# A minibinder against ribosomal protein uL22

The target was large ribosomal subunit protein uL22 from Zixibacteria.

Target sequence: MQAKAVARFVRMSDRKLRRVADLVRGRKVPEALQILHFTPKYAAVPLEKTINSATANALNLEGTAKLKAEDLFVKEIYVNGGPTLKRIRAVGMGRAYRIRKRTAHITVTVAETPEKLKTREQELQKQAEKAKTPKRAAKPKTKKVTKKAG

Starting binder sequence: SREEFWRVFRKMMELYKLIEKYFGDEGDGAWDLIMDLMAHFLDNGTLDEEIVERLVEEIRELADEDNREYVEELFETLDEVIELFEEYVEDNNN

Here is the predicted structure of the unmutated complex.
Amino acid sequence: MQAKAVARFVRMSDRKLRRVADLVRGRKVPEALQILHFTPKYAAVPLEKTINSATANALNLEGTAKLKAEDLFVKEIYVNGGPTLKRIRAVGMGRAYRIRKRTAHITVTVAETPEKLKTREQELQKQAEKAKTPKRAAKPKTKKVTKKAG
Amino acid sequence: SREEFWRVFRKMMELYKLIEKYFGDEGDGAWDLIMDLMAHFLDNGTLDEEIVERLVEEIRELADEDNREYVEELFETLDEVIELFEEYVEDNNN
Repeated sequence: MQAKAVARFVRMSDRKLRRVADLVRGRKVPEALQILHFTPKYAAVPLEKTINSATANALNLEGTAKLKAEDLFVKEIYVNGGPTLKRIRAVGMGRAYRIRKRTAHITVTVAETPEKLKTREQELQKQAEKAKTPKRAAKPKTKKVTKKAG
Repeated sequence: SREEFWRVFRKMMELYKLIEKYFGDEGDGAWDLIMDLMAHFLDNGTLDEEIVERLVEEIRELADEDNREYVEELFETLDEVIELFEEYVEDNNN
């Protein structure tokens, strides 16, 4: 299972944003977010927001009620170039310099880790085997405990 | 320890931040090298000596009369990265 999110017109160059995105590609979502926690906000925030959006999309899919962020990893993260913005800054005493502000678009895909997929497949096989075999009383059901404080 | 690992990484991110802040595009060479160093550290838990040597060279090339203070701060920060890394290695490499 996987889910996707896109952020457009991020105010950072596509080259530099791609280098930061490379740090988190292939990592579990919690680790990716920890790396970004230490990253300066101008780069970290757009990547973090996009990863969080993809994660939320994955957690909201039907059939994923027990899925947690730690069960997801950054399967794809890529950056496409956007328009370059040009600005003029005055530095005092009649001096000025030109700065260039580049933009980019971020795409993130998160997916279940291979470990989580194997666990789900094993549980589905166990459930299918239970459905073929009549219910067994191998484990006594715990009696529902009623709170006695009244 | 895991705390020492993240202290090294955090310090490397401080160096990345300073290069961007003080030098912008002119610092792209040094910026690319600190990114390479961080990627290597995340993957292997070590500092690549060749990358460090090249980073020192790139920082030195940024120096001029008007930015000496900024270059000194970059070198101080890189020294802190190395010191934190040595502590990390000592604690994990008995």

Every structure and outcome described here came from computational prediction, and none was measured.

## The first helix and target Phe38

Round 1 put asparagine in place of the binder's Arg2 and tyrosine in place of Trp6. Arg2 had only grazed target Glu31, while Trp6 lay against target Gln34, Ile35 and Phe38. The variant was predicted to perform far worse than the starting design, which remained the parent, the best design so far. No reliable pose emerged. Losing the broad indole ring was the likelier cause, though the changes were not separated.

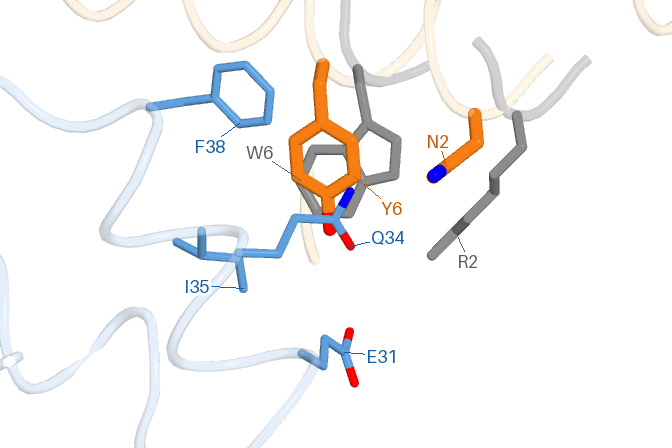
Tyrosine in place of Trp6 and asparagine in place of Arg2, near target Glu31, Gln34, Ile35 and Phe38, with old side chains gray, new ones orange and target residues blue. In every panel, a dashed line is a polar contact in that particular model; a bond that most other predictions lack is treated as absent in the text.

Round 2 tried lysine in place of Arg10, which rested on target Phe38. According to the model, this increased binding, and the variant became the parent. Lysine rested on the same ring. Its flexible chain may have suited an aromatic surface, but the contacts did not explain the gain.

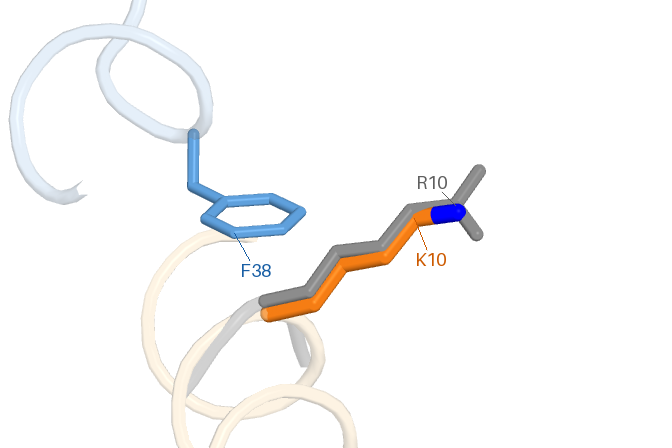
Lysine in place of Arg10, beside target Phe38.

## The second helix and target Arg15, Lys16 and Arg19

Round 3 put alanine in place of Asp28, proline in place of Asp32 and glutamate in place of Leu42. Asp28 had formed salt bridges with target Arg15 and Lys16, and Asp32 with Arg15 and Arg19. Leu42 had touched target Leu23, Arg27 and Ile35. Predicted affinity fell sharply, and the parent stayed. The complex could not be placed with confidence. Removing salt bridges, putting proline in a helix and pressing a charge onto nonpolar residues could each have been responsible.

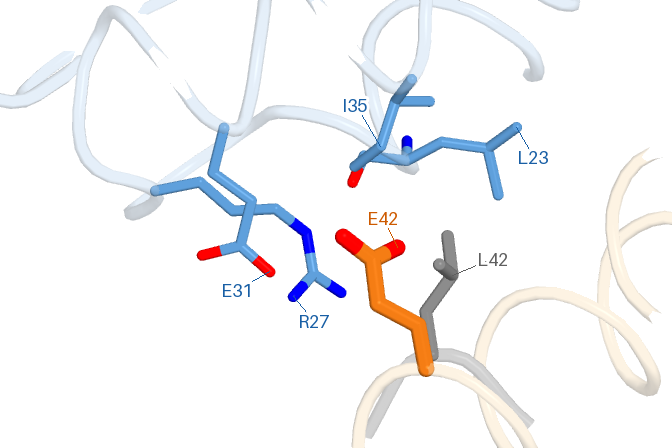
Glutamate in place of Leu42, overlaid on the parent's pose, with target Leu23, Arg27, Glu31 and Ile35.

Round 4 brought leucine in place of Trp31, glutamate in place of Arg60 and histidine in place of Asn93. Only Trp31 had steady target contacts, lying along Lys16 and Arg19. The modelled association deteriorated badly, and the changes were dropped. With no dependable pose, I could not tell whether the smaller side chain or the changes outside the interface were at fault.

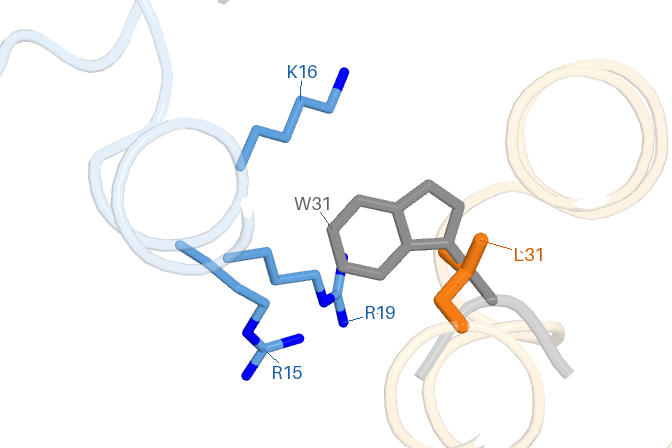
Leucine in place of Trp31, near target Arg15, Lys16 and Arg19.

Round 5 combined threonine in place of Val8, which had no steady target contact, with asparagine in place of Asp28, the salt-bridge partner of target Arg15 and Lys16. The result was a looser predicted binder, so the parent was kept. Thr8 made no steady contact either, and Asn28 only brushed the two basic residues. The neutral amide had apparently given up the salt bridges without finding a bond to replace them.

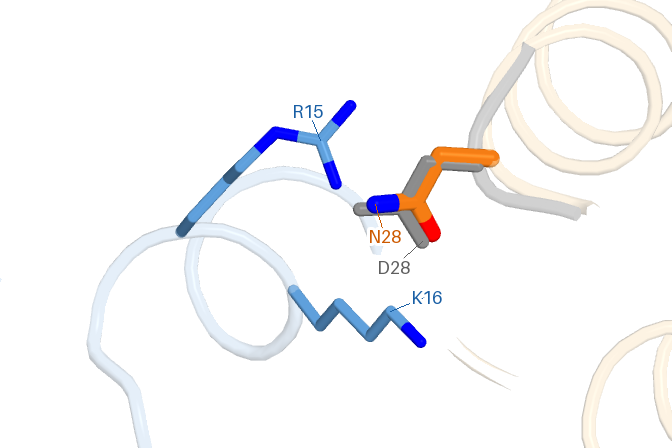
Asparagine in place of Asp28, beside target Arg15 and Lys16.

Round 6 paired leucine in place of Trp31 with isoleucine in place of Ala39. The tryptophan lay along target Lys16 and Arg19, while the alanine scarcely reached target Leu23. This variant was predicted to outperform the parent and replaced it. Leu31 kept contact with Arg19, and Ile39 settled against target Asp22 and Leu23, plausibly filling space that alanine had left empty.

The interface also shifted. The binder's Phe9 reached target Leu23, and its Asp28 leaned against Arg15. Its Tyr16 left target Pro40 and Tyr42 for Arg19, and its Glu20 lost a salt bridge to target Lys16. Leucine at 31 was evidently acceptable in this company, although neither change could be credited alone.

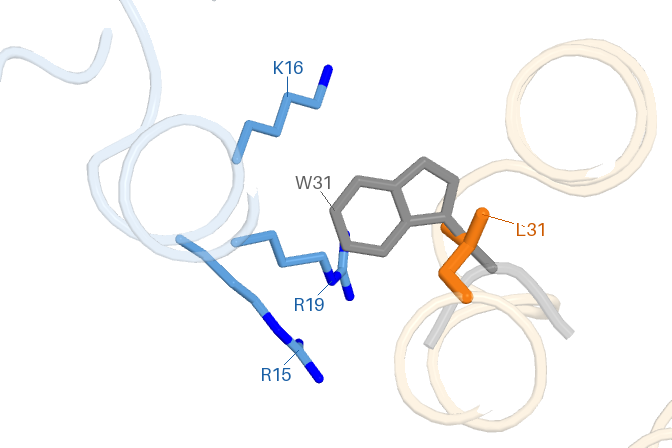
Leucine in place of Trp31, with target Arg15, Lys16 and Arg19.

## The second helix from target Arg19 to Arg27

Round 7 put leucine in place of Phe5, valine in place of Ile39 and valine in place of Leu42. Phe5 had no steady target contact. Ile39 sat on target Asp22 and Leu23, and Leu42 on Leu23, Arg27 and Ile35. The model indicated a large decrease in binding, and the parent stood. It offered no trustworthy pose. Shortening neighboring side chains may have hollowed out the packing around Leu23, and the change at 5 could have disturbed the binder's fold.

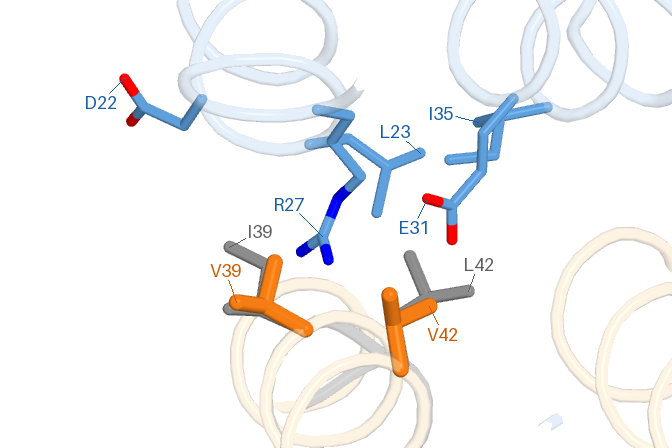
Valines in place of Ile39 and Leu42, overlaid on the parent's pose, with target Asp22, Leu23, Arg27, Glu31 and Ile35.

Round 8 introduced methionine in place of Ile34, which had no steady target contact, and valine in place of Met35, which touched target Arg19 and Leu23. Predicted affinity rose, and both changes were carried forward. The binder's Met34 stayed out of the interface, and its Val35 touched only Arg19. Its Met38 now met target Leu23, Phe9 withdrew from that residue, and Trp6 gained target Glu31. I suspect the pair let the helices seat a little differently.

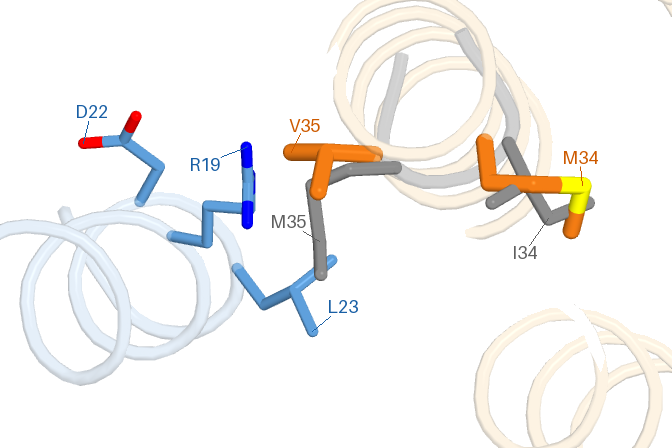
Valine in place of Met35 and methionine in place of Ile34, near target Arg19, Asp22 and Leu23.

Round 9 tested tryptophan in place of Asp28, which by then lay against target Arg15 and formed salt bridges with Arg15 and Arg19. The modelled association weakened, and the aspartate stayed. Tryptophan still lay against Arg15 but made no polar bond to either arginine. Extra surface apparently did not make up for those bonds.

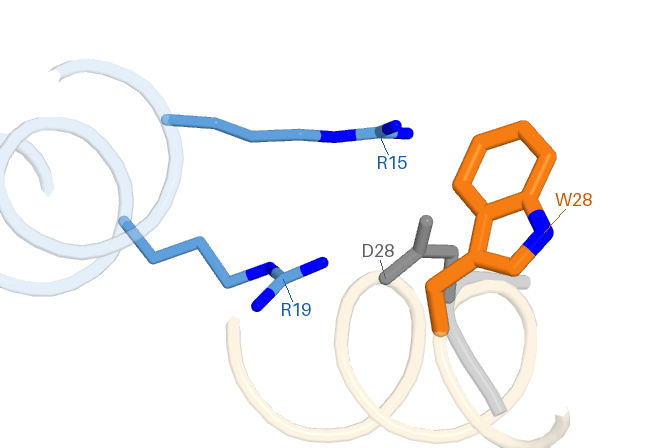
Tryptophan in place of Asp28, beside target Arg15 and Arg19.

Round 10 put glycine in place of Leu31, which touched target Arg19, and phenylalanine in place of Leu42, which touched target Arg27 and Ile35. This gave a far looser predicted binder, and it was set aside. Its position on the target was uncertain. Glycine removes a side chain and tends to destabilize helices, while the rigid ring may have fitted poorly where leucine had been.

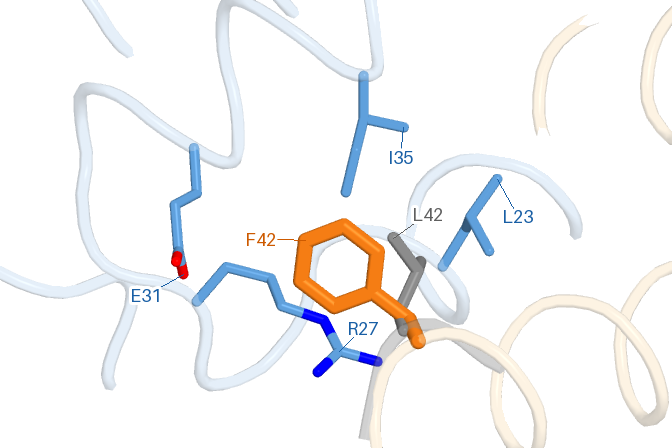
Phenylalanine in place of Leu42, near target Leu23, Arg27, Glu31 and Ile35.

## Aromatic and polar contacts on both helices

Round 11 brought tyrosine in place of both Trp6 and Phe9, and glutamine in place of Lys17. Trp6 had covered target Glu31, Gln34, Ile35 and Phe38, Phe9 had touched Ile35 and Phe38, and Lys17 had rested on target Pro40. The variant was predicted to perform much worse, leaving the parent unchanged. Tyr6 reached only Gln34 and Phe38. Tyr9 kept the old contacts and added a hydrogen bond to target Thr39, and Gln17 stayed on Pro40. Reduced coverage at 6 would fit round 1 too, though a hydroxyl at 9 may also have been costly to bury.

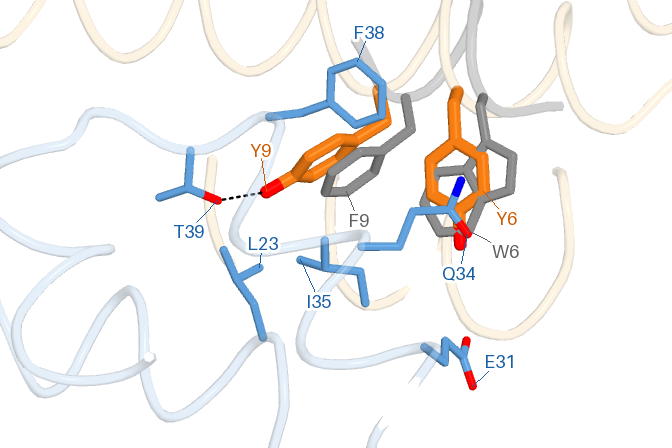
Tyrosines in place of Trp6 and Phe9, with target Leu23, Glu31, Gln34, Ile35, Phe38 and Thr39.

Round 12 put threonine in place of Val8, asparagine in place of Asp28 and arginine in place of Asp79. Only Asp28 had steady target contacts, including its salt bridges to Arg15 and Arg19. According to the model, binding increased, and all three changes entered the parent. Asn28 lay against Arg15 and hydrogen-bonded to Arg19, while Thr8 and Arg79 made no steady contact. Unlike in round 5, the amide had found a partner, perhaps because the interface had since shifted. Arg79 was also new, however, so the source of the gain remained unclear.

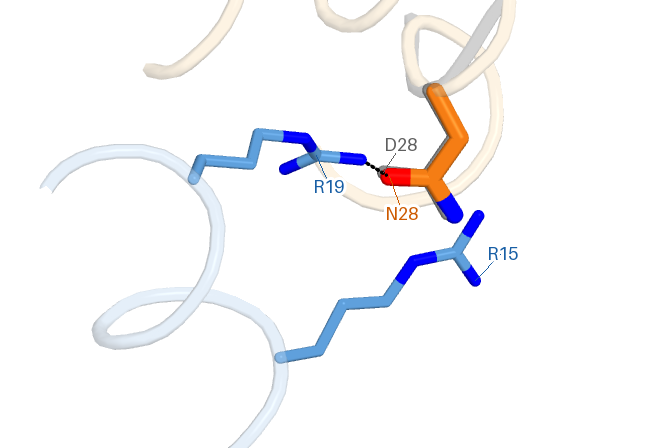
Asparagine in place of Asp28, with target Arg15 and Arg19.

Round 13 tried arginine in place of Phe9, which touched target Ile35 and Phe38, and leucine in place of Met38, which touched target Leu23. Expected affinity dropped steeply, and neither change was kept. No convincing pose was found. A charge among nonpolar residues seemed the likelier problem, though leucine may also have lacked methionine's reach.

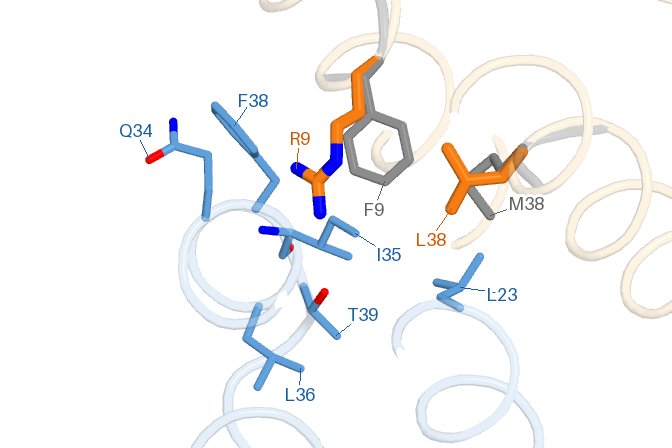
Arginine in place of Phe9 and leucine in place of Met38, overlaid on the parent's pose, with target Leu23, Gln34, Ile35, Leu36, Phe38 and Thr39.

Round 14 put lysine in place of Glu20, tyrosine in place of Asn28 and arginine in place of Asp32. Glu20 had lain against target Tyr42 and hydrogen-bonded to it. Asn28 had contacted target Arg15 and Arg19, and Asp32 had formed salt bridges with both. The predicted association deteriorated severely, and the parent held. The binding geometry was unresolved, but turning acids into bases beside this positive surface probably brought repulsion, and tyrosine added bulk at 28.

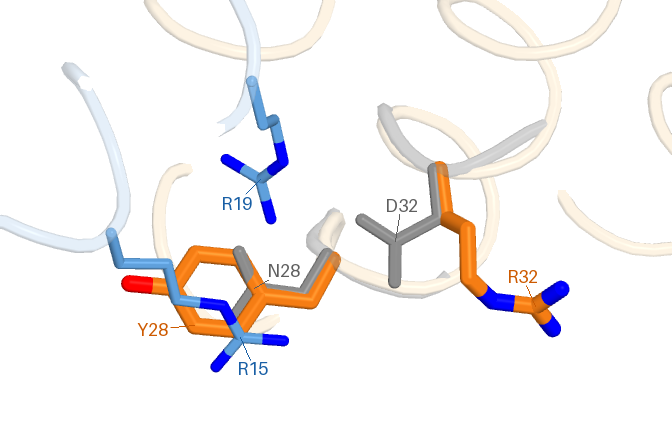
Arginine in place of Asp32 and tyrosine in place of Asn28, overlaid on the parent's pose, with target Arg15 and Arg19.

## Around target Arg27 and Ile35

Round 15 combined isoleucine in place of Tyr16, lysine in place of Leu42 and alanine in place of Asp43. Tyr16 had touched target Arg19, Leu42 had touched target Arg27 and Ile35, and Asp43 had formed a salt bridge with Arg27. The resulting binder was predicted to be far looser and was discarded. It had no well-defined pose. Arg27 would have lost an acidic partner and gained a positive neighbor, though losing the ring at 16 could also have mattered.

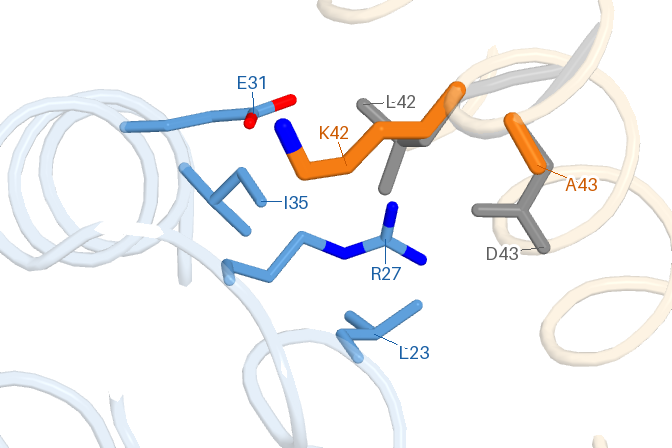
Lysine in place of Leu42 and alanine in place of Asp43, overlaid on the parent's pose, with target Leu23, Arg27, Glu31 and Ile35.

Round 16 put lysine in place of Phe9, which sat against target Ile35 and Phe38. Predicted performance was far below that of the parent, which was retained. The model could not settle on a pose. Here one change was enough, suggesting that this spot needed a nonpolar side chain, in keeping with the arginine and tyrosine variants.

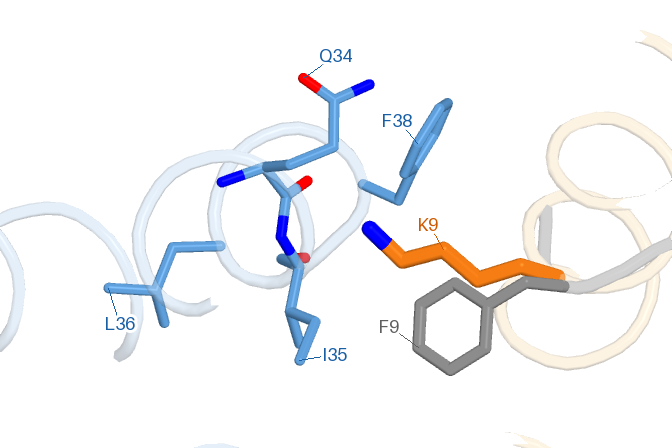
Lysine in place of Phe9, overlaid on the parent's pose, with target Gln34, Ile35, Leu36 and Phe38.

## What the target wants from a binder

The best design came from round 12. It was predicted to bind far better than the start, with a confidently modelled interface, and carried Thr8, Lys10, Asn28, Leu31, Met34, Val35, Ile39 and Arg79 as its changes.

Final binder sequence: SREEFWRTFKKMMELYKLIEKYFGDEGNGALDLMVDLMIHFLDNGTLDEEIVERLVEEIRELADEDNREYVEELFETLREVIELFEEYVEDNNN

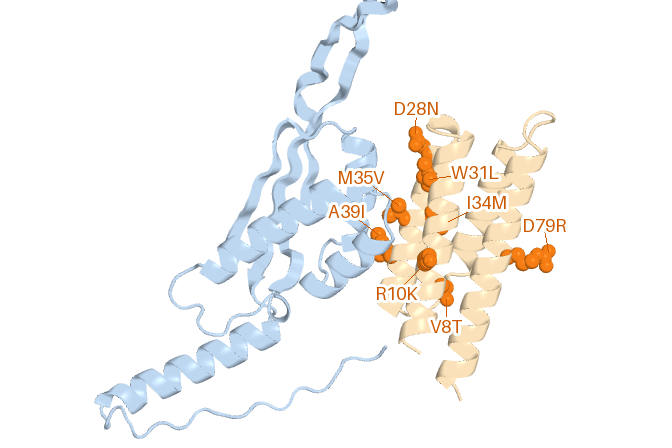
The final complex, with the target pale blue, the binder pale orange and side chains that differ from the start as orange spheres.

On the binder's first helix, the predictions favored large nonpolar rings, Trp6 and Phe9, against target Ile35 and Phe38, with lysine preferred to arginine at 10. The binder's Met13 and Lys17 covered target Pro40, its Tyr16 met Arg19 and its Glu20 bonded to target Tyr42, though none of these was tested alone.

On the second helix, they favored aliphatic side chains: Leu31 and Val35 along target Arg19, Met38 and Ile39 on target Leu23, and Leu42 against target Arg27 and Ile35. Polar partners flanked this strip, with the binder's Asp32 facing target Arg15 and Arg19 and its Asp43 facing Arg27. Position 28 seemed to suit a small side chain able to bond to the target's basic residues, whether aspartate or a well-placed asparagine.

The predictions argued most directly against a positive charge at binder position 9 and a bulky ring at 28. Variants that shrank Trp6, replaced Leu42, removed the acids at 32 or 43, or put proline or glycine into the second helix also fared badly, although each carried other changes that may have shared the blame.